The target was a DUF192 domain-containing protein from Hyphomicrobiaceae: MVPFASGHAEGTGTLVLKTHSGDHAYTVEIAEDPGEKARGLMFRRDLPKDHGMIFLYDPPQPTSMWMRNTAIPLDMIFITEQGTVLRIEANTEPFSTDIISSGGETVAVLELNAGEAAKVGLKPGDRVVFPGLGTEKALESEGTGLW

The starting design was a 71-residue minibinder: RRVPEVPDPISLAAAEALARAIMRRYPNALALIETEVEDGERYLFLYVFYNADEDDEPSDDDFTVFRARPR

Predicted structure:
């Protein structure tokens, strides 16, 4: 449990959805370690306007999400290694234990209040701007850099 | 706490089924399935956090982790 020890606004960042209707900015909490990701937005009574949570995964992998202990209906947005929307599961059912699968390789899942994706016109293929997403050639660090 | 036996190797579908079974049996448990690379090898991890009550923050001491090769 590290985020609150530093006195910074650690664990949040700015995320921008680029849609046909324009750019839409959100303040997102960042879930990166296993405990943060397992908890997600569980037990929250609300999610402030223009806020969300982004879950980060490395390496790219299929992801499985659910609404256990989650009272806030959400839009779940699955994001590819290229920083584009793979799939949107809109208006999730609170408290459901049904598994919501990414349907492909992802590096992030973005959760917003239910209805946000529709409101801004977000579609599969749209770009998500967030530090570290969409670094196409950086993943070939290889190359080079094997190990 | 004890969870059902974890197959090794394990498929993602089997890990999902196991996570659901754990959360049904232990109402306050949380689960996370993710792939991680250790020493150049891919492993599927199932993290289980017990006692995830509304008022308590999860701690690193409150979980069990199972690691298996992916299938």
């Amino acid at each position: 449990m590290v985020p609150f020890a530093s006195g910074h606004a650690e664990g949040t960042g700015t995320l921008v959805l680029k849609t046909h209707s324009g750019d839409h900015a959100y303040t997102v909490e960042i879930a990166e370690d296993p405990g943060e990701k397992a908890r997600g937005l569980m037990f929250r009574r609300d999610l402030p306007k223009d806020h969300g949570m982004i879950f980060l995964y490395d390496p790219p992998q299929p992801t499985s999400m659910w609404m256990r202990n989650t009272a806030i209906p959400l839009d779940m947005i699955f994001i590819t290694e290229q920083g584009t929307v793979l799939r949107i599961e809109a208006n999730t059912e609170p408290f459901s234990t049904d598994i919501i699968s990414s349907g492909g390789e992802t590096v992030a899942v973005l959760e917003l209040n239910a209805g946000e994706a529709a409101k801004v016109g977000l579609k599969p293929g749209d770009r998500v701007v967030f530090p570290g997403l969409g670094t196409e050639k950086a993943l070939e660090s290889e190359g080079t850099g094997l190990w | 706490r004890r969870v059902p036996e974890v197959p090794d190797p394990i498929s993602l579908a089997a890990a999902e089924a196991l996570a659901r079974a754990i959360m049904r049996r232990y109402p306050n448990a949380l689960a996370l399935i993710e792939t991680e690379v250790e020493d150049g090898e891919r492993y599927l991890f199932l993290y289980v956090f017990y006692n995830a009550d509304e008022d308590d923050e999860p701690s690193d001491d409150d979980f069990t982790v199972f690691r298996a090769r992916p299938r």

The site on the target comprised a helix (P34 to R39), the strand residue Y57, and loops carrying M42, F43, D58 to P62, S64, W66, R68, N69 and T97 to I99. The binder met it with a helix, two strands and loops. All structures and binding outcomes were computed, not measured.

Each step altered the template, the best design so far. Replaced residues are the binder's, and their contact partners are the target's.

## Step 1: A31G/Y47E

Strand residues A31 and Y47 rested on target W66 and P34, respectively. This pair was flagged as probably far looser than the template. No reliable pose emerged, perhaps because both replacements removed nonpolar surface and glycine favors strands poorly.

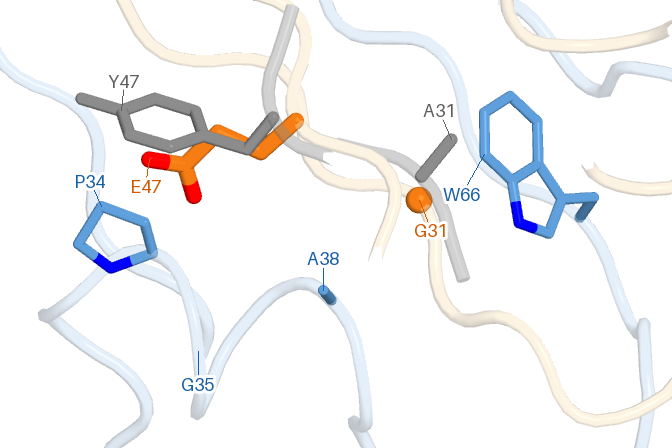
A31G/Y47E laid onto the template's pose near target P34, G35, A38 and W66, with old side chains gray, new ones orange and target residues blue. Throughout, dashed lines are the polar contacts of just the one model drawn; the discussion ignores those that don't recur across predictions.

## Step 2: M23Y/T35H/A52M

Helical M23 touched target W66 and R68, strand residue T35 met P59 and Q61, and loop residue A52 had no steady partner. The variant was predicted to underperform the template badly. Its placement was uncertain; the rings at 23 and 35 may have fitted poorly.

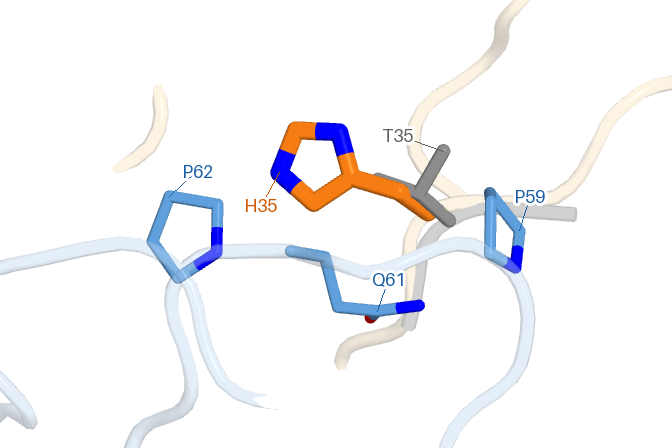
T35H near target P59, Q61 and P62.

## Step 3: M23V/A31V

M23 and A31 both leaned on target W66, and M23 also packed against R68 and made a backbone hydrogen bond to it. Predicted affinity improved greatly, making this variant the template. Both valines met W66, and V23 kept the R68 packing without the bond. Compact, branched side chains plausibly suited the tryptophan's flat face, though neither replacement was tested alone.

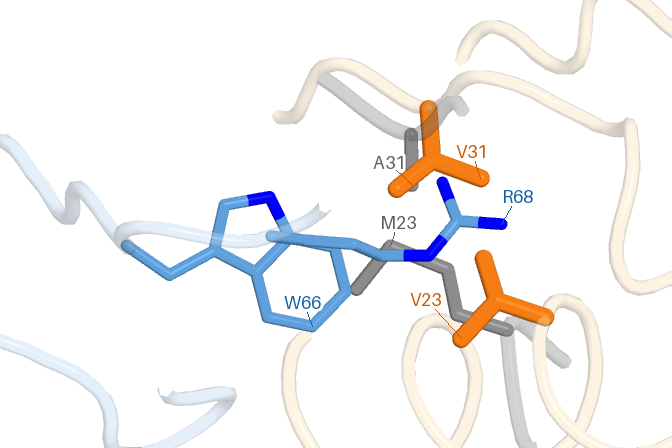
M23V/A31V beside target W66 and R68.

## Step 4: E16V/P27L

Helical E16 hydrogen-bonded to target S64, and loop residue P27 made a backbone bond to R68. The replacements loosened the modelled grip sharply, leaving no dependable pose. Valine cannot form the side-chain bond, and losing proline may have relaxed the loop.

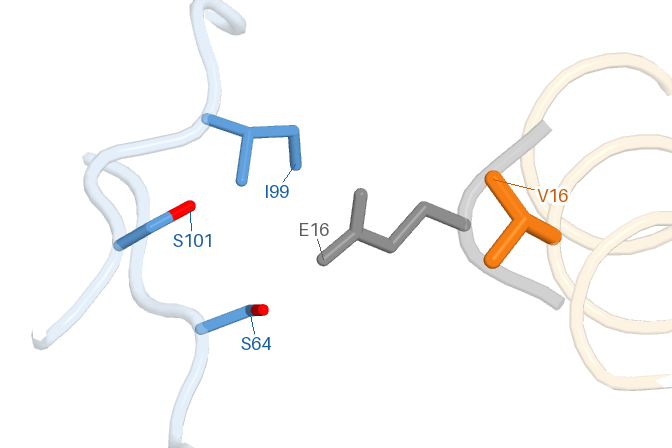
E16V laid onto the template's pose near target S64, I99 and S101.

## Step 5: R20E/V23R/E54D

Helical R20 bonded to the backbone of target T97, V23 touched W66 and R68, and loop residue E54 lay on F43. Predicted engagement waned steeply. The complex could not be modelled confidently. Glutamate lacks arginine's hydrogen-bond donors, and R23 might have repelled target R68.

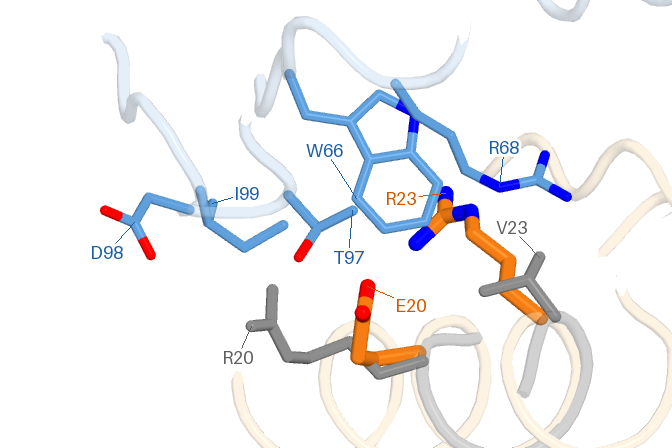
R20E/V23R laid onto the template's pose near target W66, R68, T97, D98 and I99.

## Step 6: L32N/E54P

Strand residue L32 covered target P34, K37 and A38, while E54 touched F43. Predicted binding was about indistinguishable from the template's, which was retained. N32 still reached P34 and A38, and P54 met F43, suggesting that neither original side chain was essential.

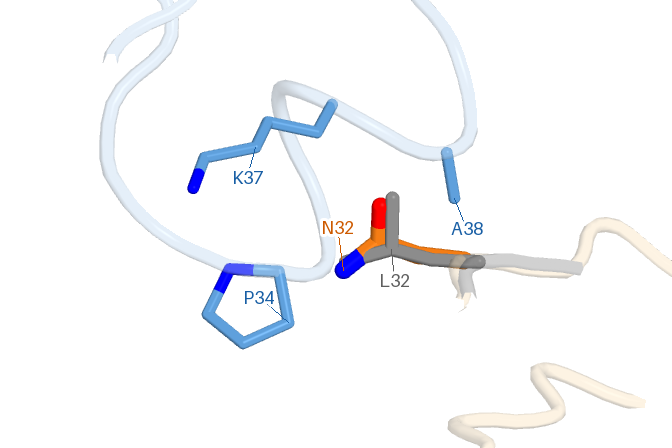
L32N beside target P34, K37 and A38.

## Step 7: E16R/R20I/E34V

E16 and R20 bonded to target S64 and T97, while strand residue E34 formed a salt bridge with K37 and touched Y57. In the prediction, this binder fell far short of the template. The pose shifted, R16 and I20 found no steady partners, and V34 only grazed Y57. Losing three polar anchors together probably unseated it.

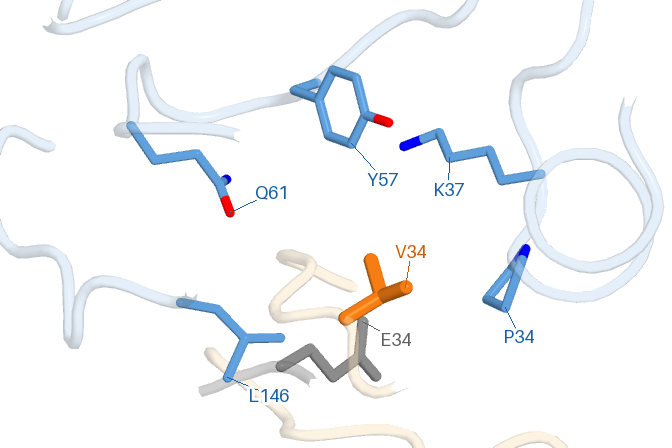
E34V near target P34, K37, Y57, Q61 and L146.

## Step 8: E34R/T35A

E34 paired with target K37, and T35 lay against P59 and Q61, with a backbone bond to the latter. Computed affinity declined heavily, and no trustworthy pose remained. Arginine likely turned attraction to K37 into repulsion, while alanine offered less packing surface.

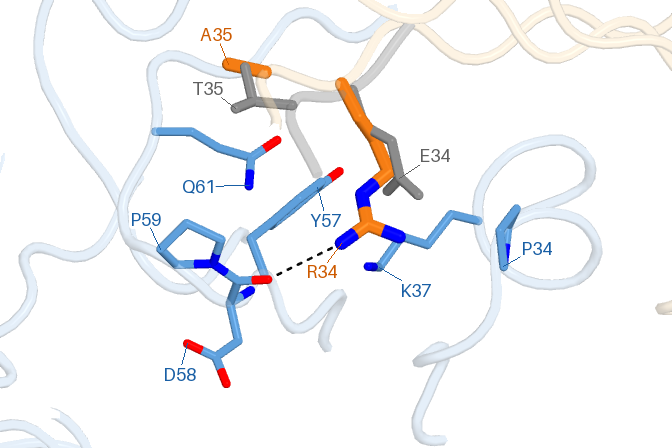
E34R/T35A near target P34, K37, Y57, D58, P59 and Q61.

## Step 9: L12R/N28D

Helical L12 brushed target P62 and S64, and loop residue N28 brushed R68. With these replacements, the predicted hold was much weaker. No convincing pose formed, which such faint original contacts did not explain.

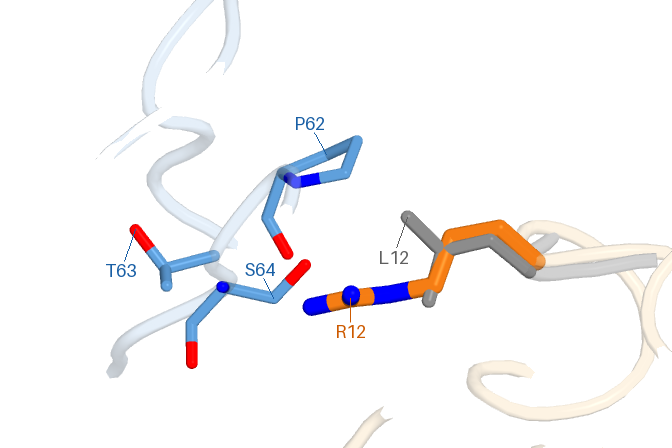
L12R laid onto the template's pose near target P62, T63 and S64.

## Step 10: A29L/L32E/D56N

Loop residues A29 and D56 made backbone bonds to target R68 and R39, respectively, and L32 covered P34, K37 and A38. Modelled engagement persisted essentially unchanged, so the template stayed. All these contacts survived, presumably because backbone bonds need no particular side chain and glutamate's stem could pack like leucine.

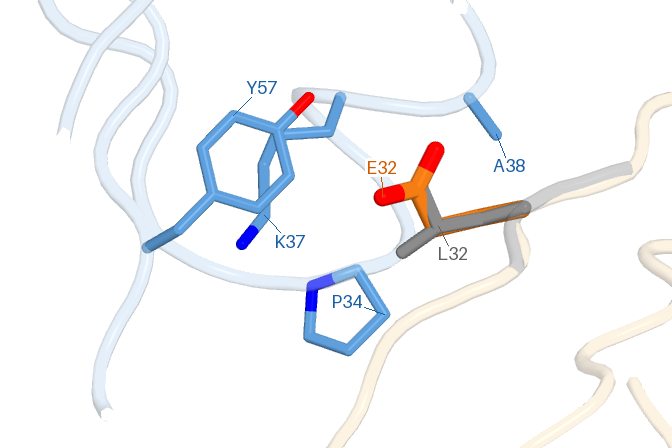
L32E near target P34, K37, A38 and Y57.

## Step 11: A29E/D56E

The same backbone bonds, A29 to target R68 and D56 to R39, were involved here. The pair was marked as probably much looser than the template. Both bonds remained, so the contacts left the decline unexplained.

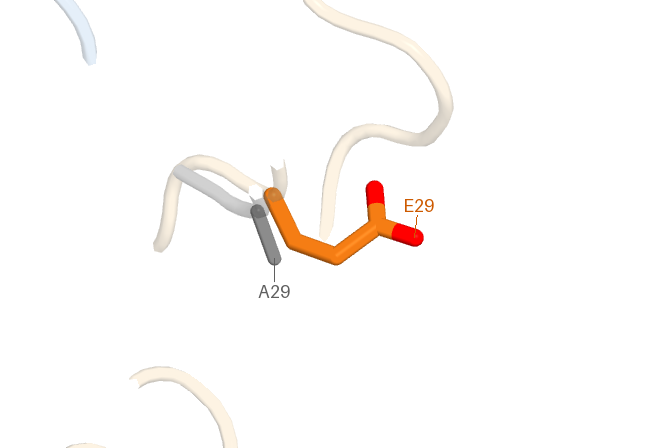
A29E, with no target residue close enough to be drawn.

## Step 12: L32I/F49L

L32 touched target P34, K37 and A38, and F49, on the second strand, covered P34, G35 and A38. The variant was predicted to underperform the template. I32 kept its partners, but L49 had no steady contact, and binder V31 lost target W66. Leucine apparently could not match the ring's reach.

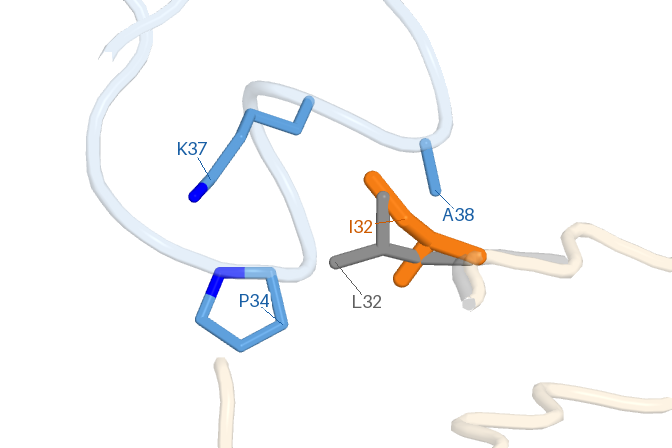
L32I beside target P34, K37 and A38.

## Step 13: F49Y/E54P/F63Q

F49 lay on target P34, G35 and A38, E54 touched F43, and loop residue F63 had no steady partner. Predicted affinity improved, and this became the template. Y49 kept the packing and added a hydrogen bond to the G35 backbone. P54 kept F43 and gained a backbone bond to R39, while Q63 stayed unengaged. The tyrosine hydroxyl plausibly helped, though its effect was not isolated.

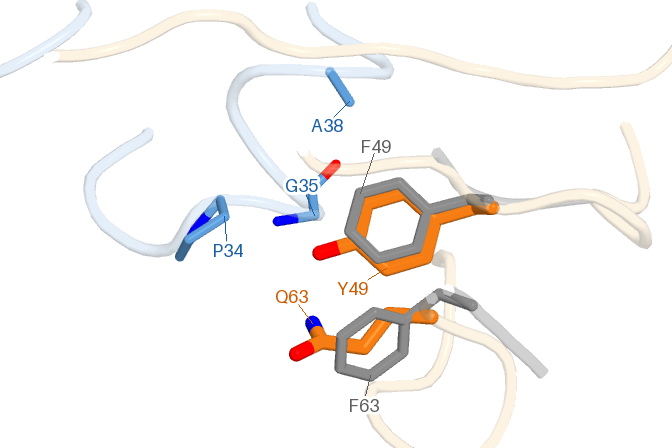
F49Y/F63Q, with target P34, G35 and A38.

## Step 14: E16W/L32I/Y49A

E16 bonded to target S64 and touched I99, while L32 and Y49 lay on the target helix. The replacements greatly loosened the predicted grip. W16 packed against S64, W66 and I99 without the hydrogen bond, and I32 kept its contacts. A49 lost its hold, and binder P58 left target G35 and R39, suggesting that the ring had also supported neighboring contacts.

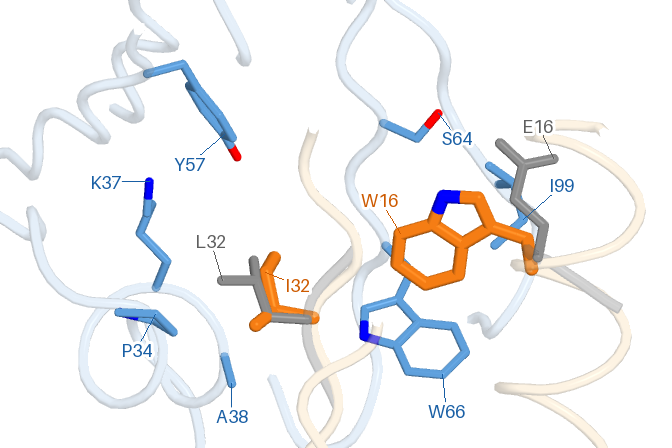
E16W/L32I near target P34, K37, A38, Y57, S64, W66 and I99.

## Step 15: L32N/E57V

L32 covered target P34, K37 and A38, and loop residue E57 skimmed E36 and R39. Predicted engagement intensified, and the variant took over as template. N32 kept P34 and A38, while V57 packed against E36. Since L32N had brought no evident gain in step 6, removing a negative charge beside target E36 was the likelier, though unproven, cause.

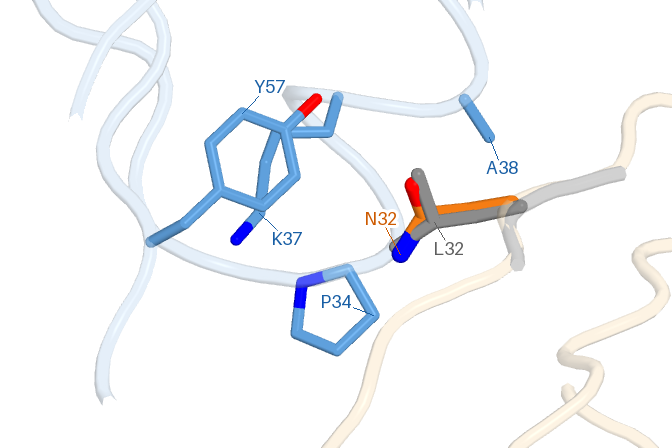
L32N near target P34, K37, A38 and Y57.

## Step 16: V23D/E34W

V23 sat on target W66 and R68, and E34 met K37 and Y57. This combination was flagged as probably far weaker than the template. It yielded no reliable pose, consistent with placing a charge against W66 and removing the salt bridge.

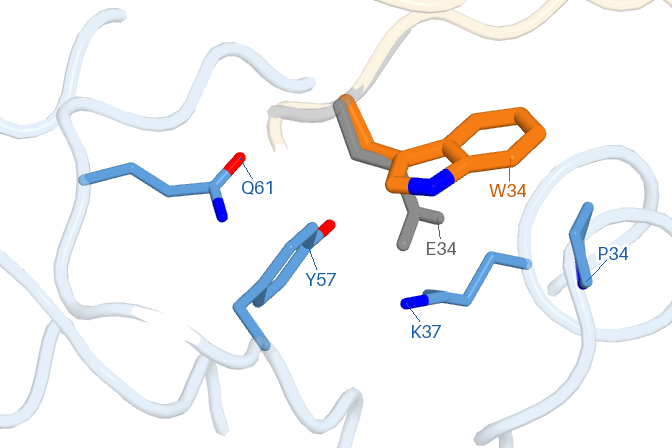
E34W laid onto the template's pose near target P34, K37, Y57 and Q61.

## Step 17: R20K/Y49I

R20 bonded to the backbone of target T97, and Y49 to that of G35 while covering P34 and A38. The modelled binder underperformed the template. K20 preserved its bond and touched I99, but I49 merely grazed G35, again implicating the lost ring.

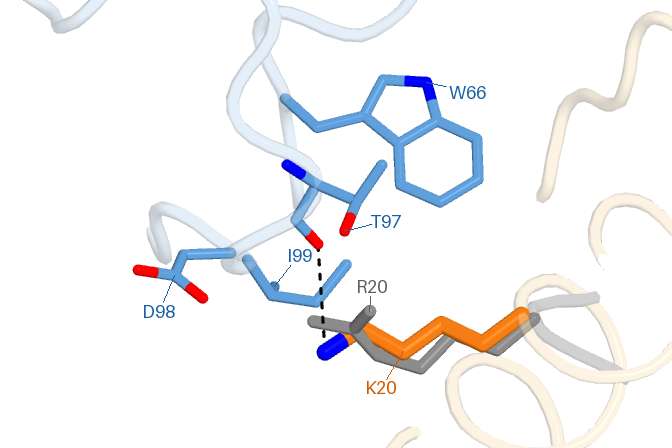
R20K near target W66, T97, D98 and I99.

## Step 18: E16H/D56E

E16 hydrogen-bonded to target S64, and D56 made a backbone bond to R39. Predicted affinity held steady, and the template was kept. Both bonds survived, and H16 also packed against S64 and I99, so histidine seemed an adequate substitute. The tolerance of D56E here pointed toward A29E, or the combination, as the trouble in step 11.

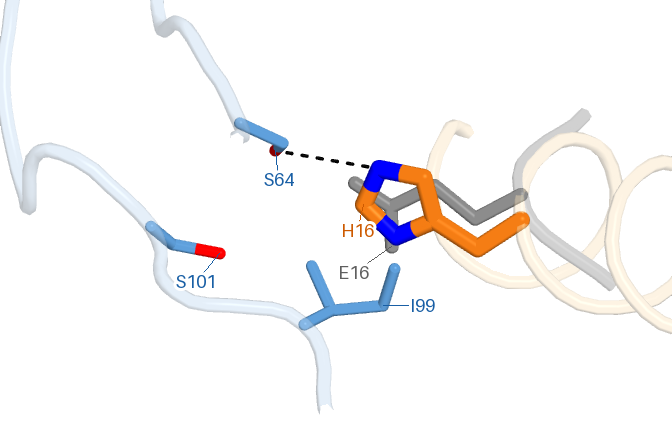
E16H near target S64, I99 and S101.

## The resulting design

The best design came from step 15 and carried M23V/A31V/L32N/F49Y/E54P/E57V/F63Q. It had a confidently modelled interface and was predicted to bind far better than the start.

Its sequence was: RRVPEVPDPISLAAAEALARAIVRRYPNALVNIETEVEDGERYLFLYVYYNADPDDVPSDDDQTVFRARPR

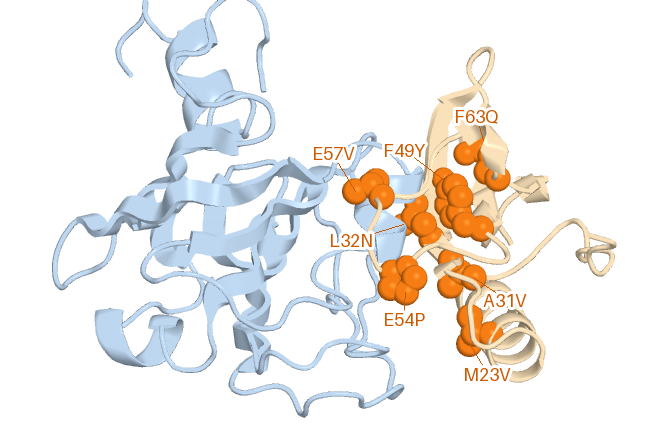
The final complex, with the target pale blue, the binder pale orange and side chains differing from the start as orange spheres.

## What the target wants

The predictions favored compact nonpolar side chains at binder positions 23 and 31, against target W66, and an aromatic ring at 49 over P34, G35 and A38, with tyrosine adding a hydrogen bond. Binder L30, T35 and Y47 supplied further packing. The favored polar anchors were glutamate at 34 for target K37, a hydrogen-bonding residue at 16 for S64, and a long donor at 20 for the T97 backbone. Binder loops held target R68 and R39 through backbone bonds. Position 32 tolerated polar residues, and proline at 54 and valine at 57 accompanied gains.

Since replacements always came in groups, the warnings are tentative. The predictions disfavored charged or aromatic residues at 23, aliphatic ones at 49, glutamate at 29, and removal of the polar anchors.